Q: What is the target, and where is its site?

A: It is the cold shock-like protein CspA, from a family that binds single-stranded nucleic acids. The site is a face of strands and loops rich in aromatic residues and lysines. Every structure and binding effect here is computed rather than measured.

Q: The target sequence is: MTTGVVKWFNLQKGYGFIQRSDKPNNDVFVHISALQEAGIHILNEGDKVSFDLSESKGKISATNLKLLNN

The starting antibody Fv, numbered sequentially along each chain, is: VH: QVQLVQSGGEVKKPGASVKVSCKASGYTFDDYFISWVRQAPGQGLEWMGWIIVGYGETNYEQKFQGRVTMTTDTSTGTAYMELRSLTSDDTAVYYCARGGKPGSKEGPGQGMEVWGQGTTVTVSS VL: DIQLTQSPDSLAVSLGERATINCKSSQSLLDSDVGKNGLAWYQQKPGQPPKLLIYWASTRASGVPDRFSGSGSGTDFTLTISSLQAEDVAVYYCQQALSAPATFGGGTKVDIK

This is the structural model for those sequences.
């Protein structure tokens, strides 16, 4: 389980990136399907989230996404 | 140089499936979008969907949802588009095209700079 | 879904004269994250794949001659060929790249008068 801050998410394009709290120079890809699975309608820049990492061939994606309260 | 080379033309019967391949070379395959666009005889261009290569995520045009599957094999640098339950309305030239980089906010809007040569799929009874 | 309407459907222009093609979007194509309009233009000649001419509404793609220019913002966009050449006879398409599905306009056929 990793935490981070939404860097940007574009609903029209269906994806975005999260800046990791533990590795802030190593952004994590998030696809709209991860939001749908979590019951999240939208992510906004600056939203705090928790997630698991899924890695395939050097590409890192967020799964098991949860919005965190401020 | 950068190029996309597609599989050869196919003739199919209604109800069959077709799987078109698109072999990329000359660039880092995992860093870009691949879009699929088709063009029926005498008609305009129709966007079918894209795959965010490296991440494997897809977005399909609603009319193809449930009938199309876009995949990649990153070890060979090859994209695939499979269209199922074919009808005569699916007769077209099918193109793959490389878009921009998903890691950049500007990437999606850079358009499709590299195109495959096209694959003619004919569906006839 | 964003609809794109091109006009005219076809036009004939004398060699060396200006050709103007319009593309109208059902909603604004301004990408607020980028500050640019997500509109591209393509040229397609018979038996060939499309060729990218313009992206982000006004940025010319690499290797595209200076006579091709894109302009406009919001919902109204224009492709201009300042001095039509024989090799410019083609069908031209606009495409919105703001959102999926990345819809195309219906095309404009350009011929020499």
């Amino acid at each position: 389980m990793t935490t981070g801050v939404v860097k940007w998410f574009n609903l029209q394009k269906g994806y975005g990136f999260i800046q990791r709290s533990d590795k802030p120079n190593n952004d994590v890809f998030v696809h709209i399907s991860a939001l749908q699975e979590a019951g999240i309608h939208i992510l906004n820049e600056g939203d705090k989230v928790s997630f698991d990492l899924s890695e395939s061939k050097g590409k890192i994606s967020a799964t098991n996404l949860k919005l965190l309260n401020n | 140089q950068v190029q996309l080379v597609q599989s050869g033309g196919e003739v199919k019967k209604p109800g069959a499936s077709v799987k078109v391949s698109c072999k990329a070379s000359g660039y880092t395959f995992d860093d870009y979008f691949i879009s699929w666009v088709r063009q029926a005889p005498g008609q305009g261009l129709e966007w079918m969907g894209w795959i965010i290569v490296g991440y494997g995520e897809t977005n399909y045009e609603q009319k193809f949802q449930g009938r199309v599957t876009m995949t990649t094999d990153t070890s060979t640098g090859t994209a695939y588009m499979e269209l199922r339950s074919l009808t005569s309305d699916d007769t077209a030239v099918y193109y793959c095209a490389r878009g921009g980089k998903p890691g950049s906010k500007e990437g999606p809007g850079q358009g499709m700079e590299v195109w495959g040569q096209g694959t003619t799929v004919t569906v006839s009874s | 879904d964003i609809q794109l309407t091109q006009s005219p459907d076809s036009l004939a222009v004398s060699l060396g004269e200006r050709a103007t093609i319009n593309c109208k979007s059902s909603q604004s194509l301004l990408d607020s994250d980028v500050g640019k309009n997500g509109l591209a233009w393509y040229q397609q000649k018979p038996g060939q794949p499309p060729k990218l001419l313009i992206y982000w509404a006004s940025t010319r793609a690499s290797g595209v001659p200076d006579r091709f220019s894109g302009s406009g913002s919001g919902t109204d966009f224009t492709l201009t060929i300042s001095s039509l050449q024989a090799e410019d006879v083609a069908v031209y398409y606009c495409q919105q790249a703001l959102s999926a599905p990345a819809t195309f306009g219906g095309g404009t056929k350009v011929d020499i008068k």

In the first round, would heavy-chain phenylalanine 33 to isoleucine be a predicted gain or loss for binding?

A: A loss. Phe33, in CDR-H1, rests against target Tyr15, and the variant cannot be placed reliably. A branched side chain probably substitutes poorly for the flat ring.

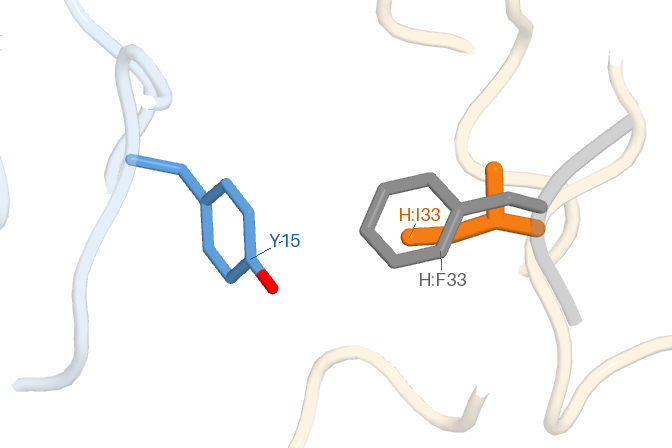
Heavy-chain phenylalanine 33 to isoleucine beside target Tyr15, with the old side chain gray, the new one orange and the target blue. Each close-up shows one of several predicted models, with close polar atoms joined by dashes; some don't hold up in repeat predictions, and the text doesn't count them.

Q: Is the heavy-chain glycine 54 to leucine variant modelled as stronger or weaker than the working design, the best so far?

A: Weaker. Gly54, in CDR-H2, only grazes target Ser56 and Lys59. Leucine yields no dependable pose, perhaps because space is short.

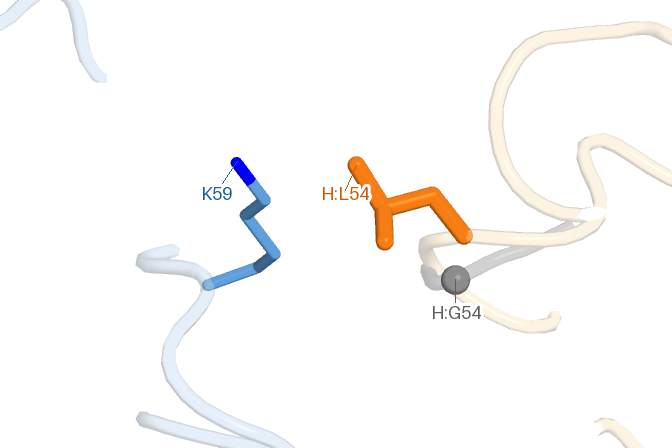
Heavy-chain glycine 54 to leucine, with target Lys59.

Q: What happens to predicted affinity with light-chain alanine 100 to tyrosine?

A: It holds steady. This CDR-L3 position keeps its backbone hydrogen bond to target Gln12 and adds packing on Gln12 and Lys13, while heavy-chain Tyr55 reaches target Phe17. The extra contacts bring no clear benefit, so alanine stays.

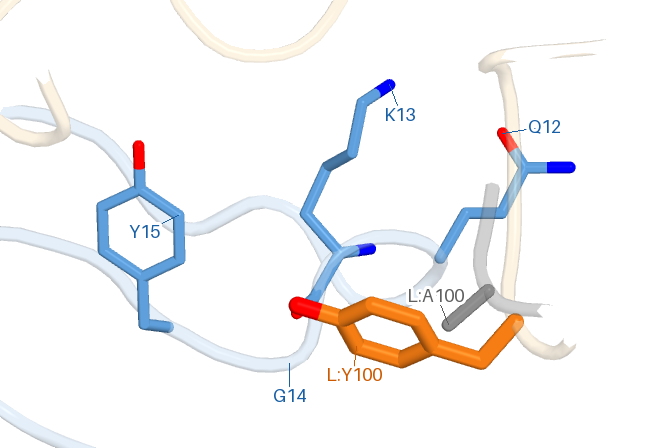
Light-chain alanine 100 to tyrosine, with target Gln12, Lys13 and Tyr15.

Q: What is the computed verdict on heavy-chain glycine 54 to tyrosine?

A: Unfavourable; binding goes down. As with leucine, a glancing contact gives way to an uncertain pose. The loop may need glycine's small size or its backbone freedom.

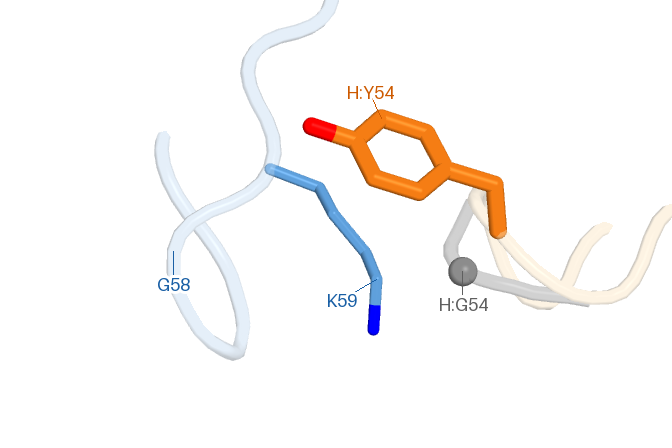
Heavy-chain glycine 54 to tyrosine, with target Gly58 and Lys59.

Q: Characterise the expected outcome of heavy-chain tyrosine 55 to glutamine.

A: Impaired binding. Tyr55, in CDR-H2, lies against target Phe29 and Lys59. The variant has no trustworthy placement, and a flexible amide presumably cannot cover those residues as a ring does.

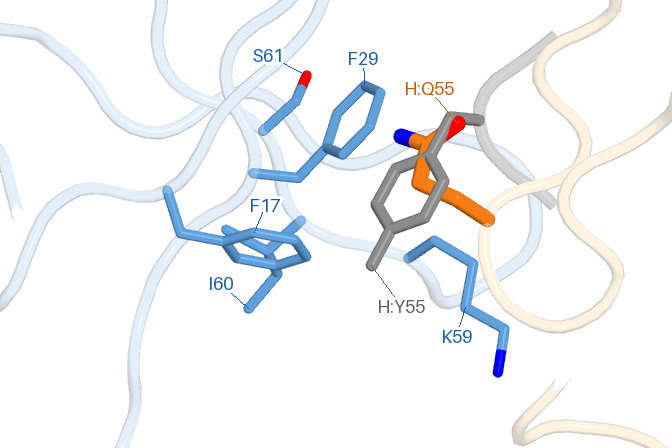
Heavy-chain tyrosine 55 to glutamine, with target Phe17, Phe29 and Lys59.

Q: Is the heavy-chain proline 102 to valine variant predicted to bind worse than the working design?

A: No, better. In CDR-H3, valine keeps proline's packing and backbone hydrogen bond with target Tyr15 and also reaches Phe17. Its branched, nonpolar side chain seems to fit this aromatic patch more fully. The mutation joins the working design.

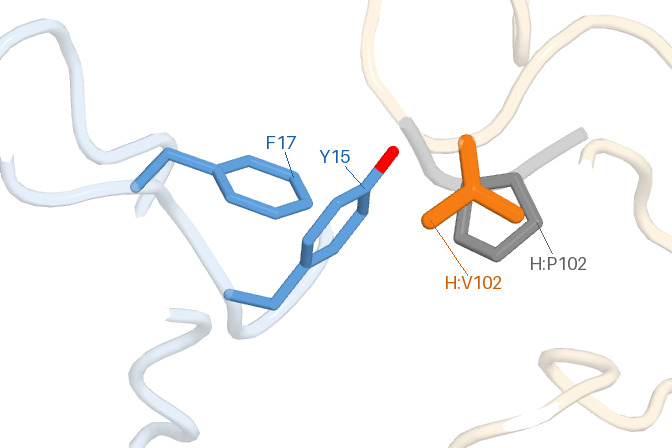
Heavy-chain proline 102 to valine, with target Tyr15 and Phe17.

Q: Would heavy-chain proline 108 to tyrosine be a modelled gain or loss?

A: A loss. Pro108, also in CDR-H3, sits against target Lys13 and Tyr15. Tyrosine keeps only Lys13, suggesting that the larger ring cannot settle against Tyr15.

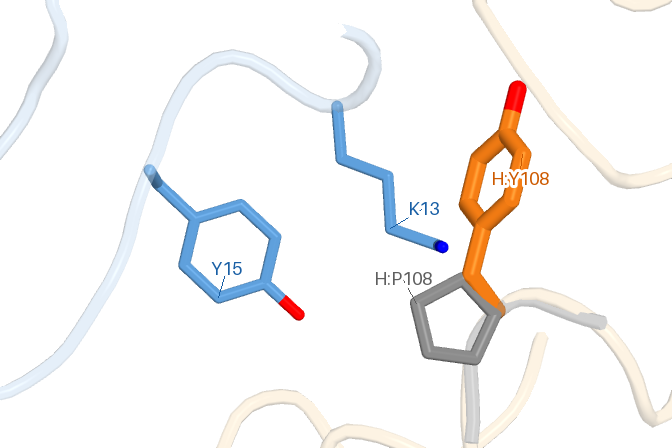
Heavy-chain proline 108 to tyrosine, with target Lys13 and Tyr15.

Q: Does heavy-chain phenylalanine 33 to proline give a stronger or weaker predicted binder?

A: A much weaker one, with no credible pose. Like isoleucine, proline removes the ring that meets target Tyr15, and it may also distort the backbone.

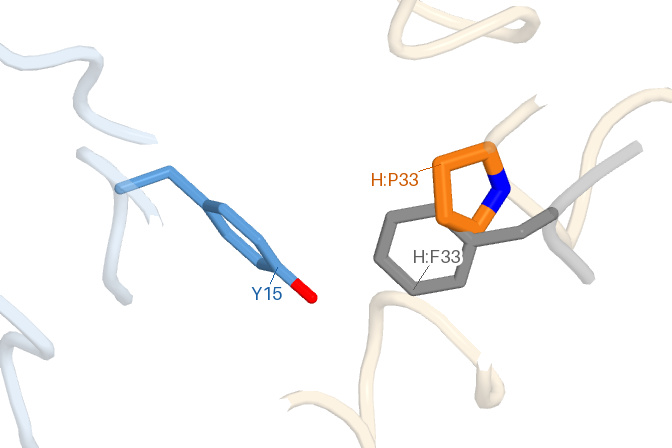
Heavy-chain phenylalanine 33 to proline, with target Tyr15.

Q: What happens to computed affinity with heavy-chain serine 104 to aspartate?

A: It barely moves, and serine stays. Ser104, in CDR-H3, brushes target Trp8 and Tyr15, and aspartate brushes only Trp8. Such light contact probably contributes little.

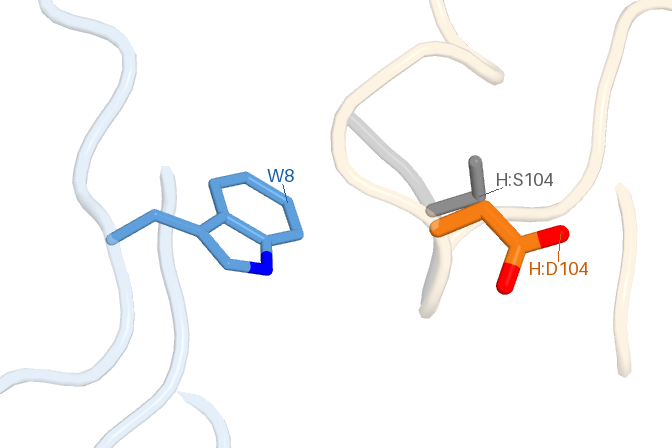
Heavy-chain serine 104 to aspartate, with target Trp8.

Q: What verdict do the predictions give heavy-chain serine 104 to tyrosine?

A: Strongly unfavourable; binding drops sharply. The variant cannot be positioned with confidence. Although target Trp8 and Tyr15 are nearby, there may be no room for another ring.

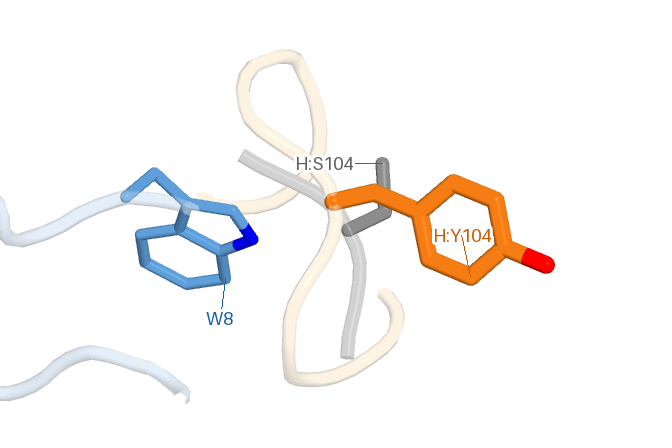
Heavy-chain serine 104 to tyrosine, laid onto the earlier design's pose, with target Trp8.

Q: Characterise the modelled outcome of heavy-chain serine 104 to asparagine.

A: Essentially unchanged binding, so serine remains. Asparagine skims target Trp8 and Tyr15 just as serine does. Small polar residues appear interchangeable here.

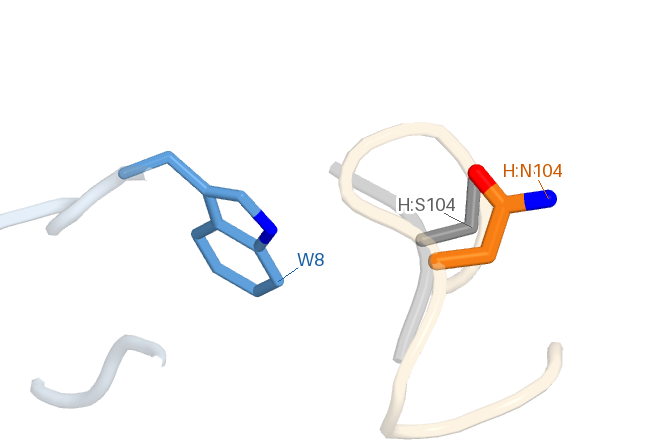
Heavy-chain serine 104 to asparagine, with target Trp8.

Q: Is the light-chain aspartate 33 to glutamine variant expected to bind worse?

A: No, better, and it becomes the working design. In CDR-L1, aspartate hydrogen-bonds to target Asn10, whereas glutamine bonds to the backbone of Phe9. The longer, neutral amide can donate a hydrogen bond and may find a better-placed partner there.

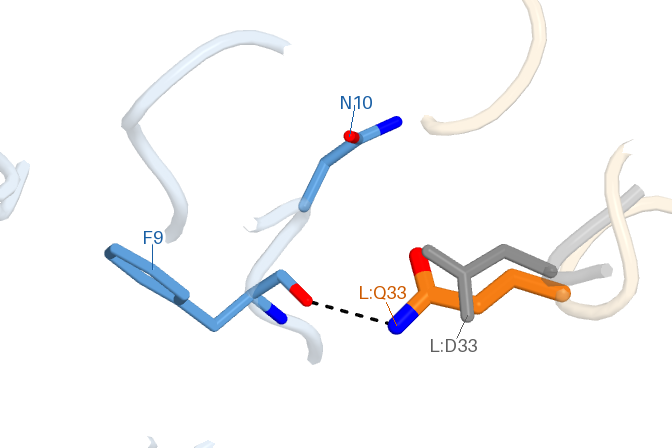
Light-chain aspartate 33 to glutamine, with target Phe9 and Asn10.

Q: Would heavy-chain glutamate 57 to phenylalanine be a predicted gain or loss?

A: A gain, and it is carried forward. This CDR-H2 position gives up a hydrogen bond to target His31 but still packs on Phe29 and His31, whose rings probably suit an aromatic neighbour better than a charge. Elsewhere, heavy-chain Asp30 gains a salt bridge to target Lys59, and heavy-chain Tyr55 loses a contact it had picked up with target Phe17.

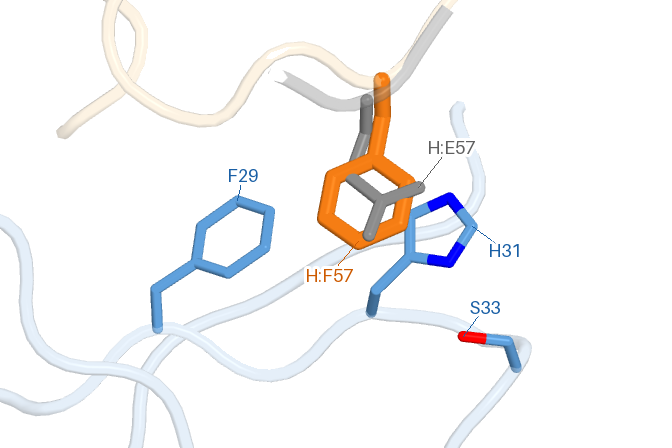
Heavy-chain glutamate 57 to phenylalanine, with target Phe29, His31 and Ser33.

Q: Is the heavy-chain proline 108 to threonine variant modelled as stronger or weaker?

A: Neither; it is about equivalent, and proline stays. Threonine preserves the backbone hydrogen bond that proline now makes to target Lys13, along with packing on Lys13 and Tyr15. Compactness seems to matter more than proline's ring.

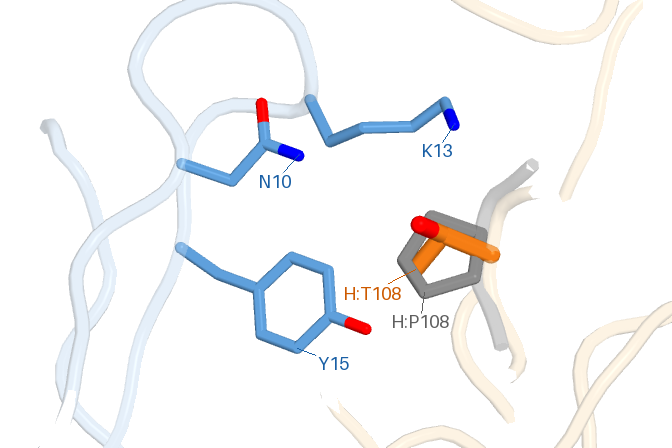
Heavy-chain proline 108 to threonine, with target Asn10, Lys13 and Tyr15.

Q: What happens to expected affinity with heavy-chain glycine 103 to serine?

A: It stays level. Gly103, in CDR-H3, hardly meets target Trp8 and Phe17, while serine packs on Phe17. A small polar group apparently gains little against that ring, and glycine is retained.

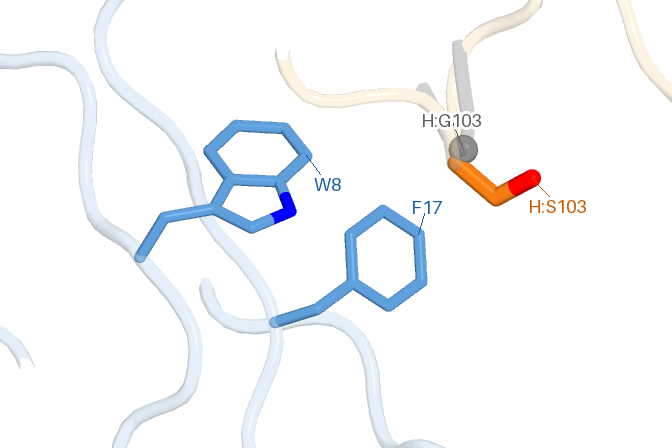
Heavy-chain glycine 103 to serine, with target Trp8 and Phe17.

Q: What is the computed verdict on light-chain leucine 98 to tyrosine?

A: Neutral; binding is flat. Either residue lies against target Gln12 from CDR-L3. Light-chain Ala100 regains its backbone hydrogen bond to Gln12, absent from the working design by now, without evident benefit. Leucine stays.

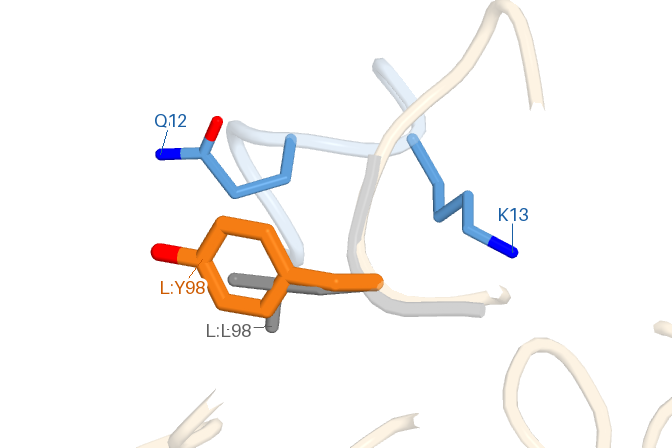
Light-chain leucine 98 to tyrosine, with target Gln12 and Lys13.

Q: Characterise the predicted outcome of heavy-chain proline 108 to aspartate.

A: Impaired binding. Aspartate still packs on target Lys13, adding a salt bridge to it and a hydrogen bond to Tyr15. However, the backbone bond to Lys13 and the packing on Tyr15 disappear, as does heavy-chain Asp30's bridge to target Lys59. Both weaker variants at this position lose the Tyr15 packing, so it likely matters more than charge pairing.

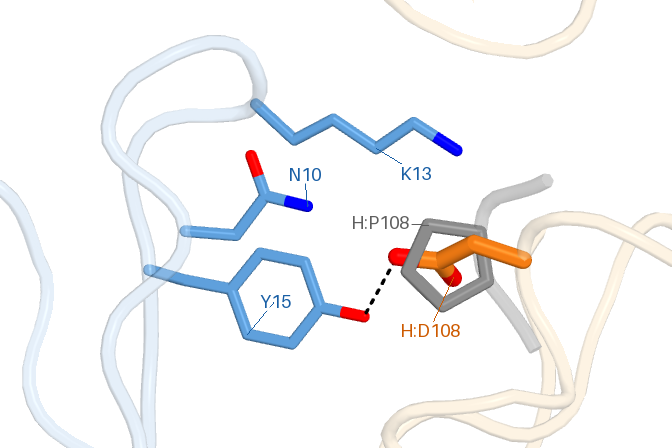
Heavy-chain proline 108 to aspartate, with target Asn10, Lys13 and Tyr15.

Q: Which design is best overall?

A: The one combining heavy-chain proline 102 to valine, light-chain aspartate 33 to glutamine and heavy-chain glutamate 57 to phenylalanine. It is predicted to bind far better than the start, with moderate confidence in the interface. Its sequence is: VH: QVQLVQSGGEVKKPGASVKVSCKASGYTFDDYFISWVRQAPGQGLEWMGWIIVGYGFTNYEQKFQGRVTMTTDTSTGTAYMELRSLTSDDTAVYYCARGGKVGSKEGPGQGMEVWGQGTTVTVSS VL: DIQLTQSPDSLAVSLGERATINCKSSQSLLDSQVGKNGLAWYQQKPGQPPKLLIYWASTRASGVPDRFSGSGSGTDFTLTISSLQAEDVAVYYCQQALSAPATFGGGTKVDIK

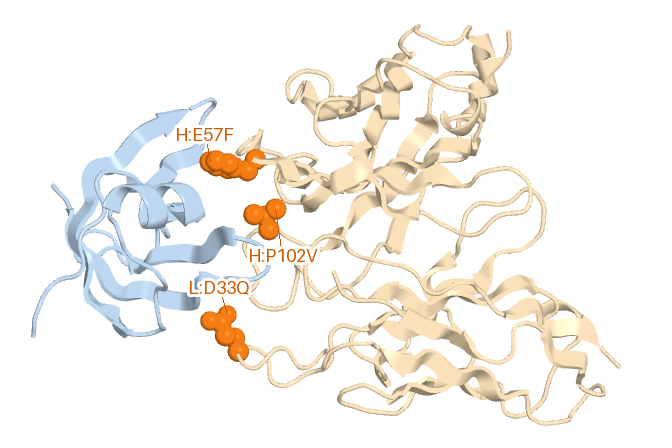
The final complex, with the target pale blue, the binder pale orange and side chains that differ from the start as orange spheres.

Q: What does this target want from a binder?

A: The predictions favour nonpolar cover for target Tyr15, Phe17, Phe29 and His31. That means aromatic rings at heavy-chain 33, 55 and 57, aliphatic residues at heavy-chain Ile52 and Val102, and compact proline or threonine at heavy-chain 108.

Around that core, they favour light-chain Gln33 bonding to the target's Phe9 backbone. The model also pairs heavy-chain Asp30 and Asp31 with target Lys59, and heavy-chain Lys105 with target Glu45 and Trp8, though no round tests those positions.

They argue against bulk at heavy-chain 54, 104 and 108, against losing the rings at heavy-chain 33 and 55, and against trading packing on target Tyr15 for a salt bridge. Extra contacts around target Gln12 offer little predicted benefit.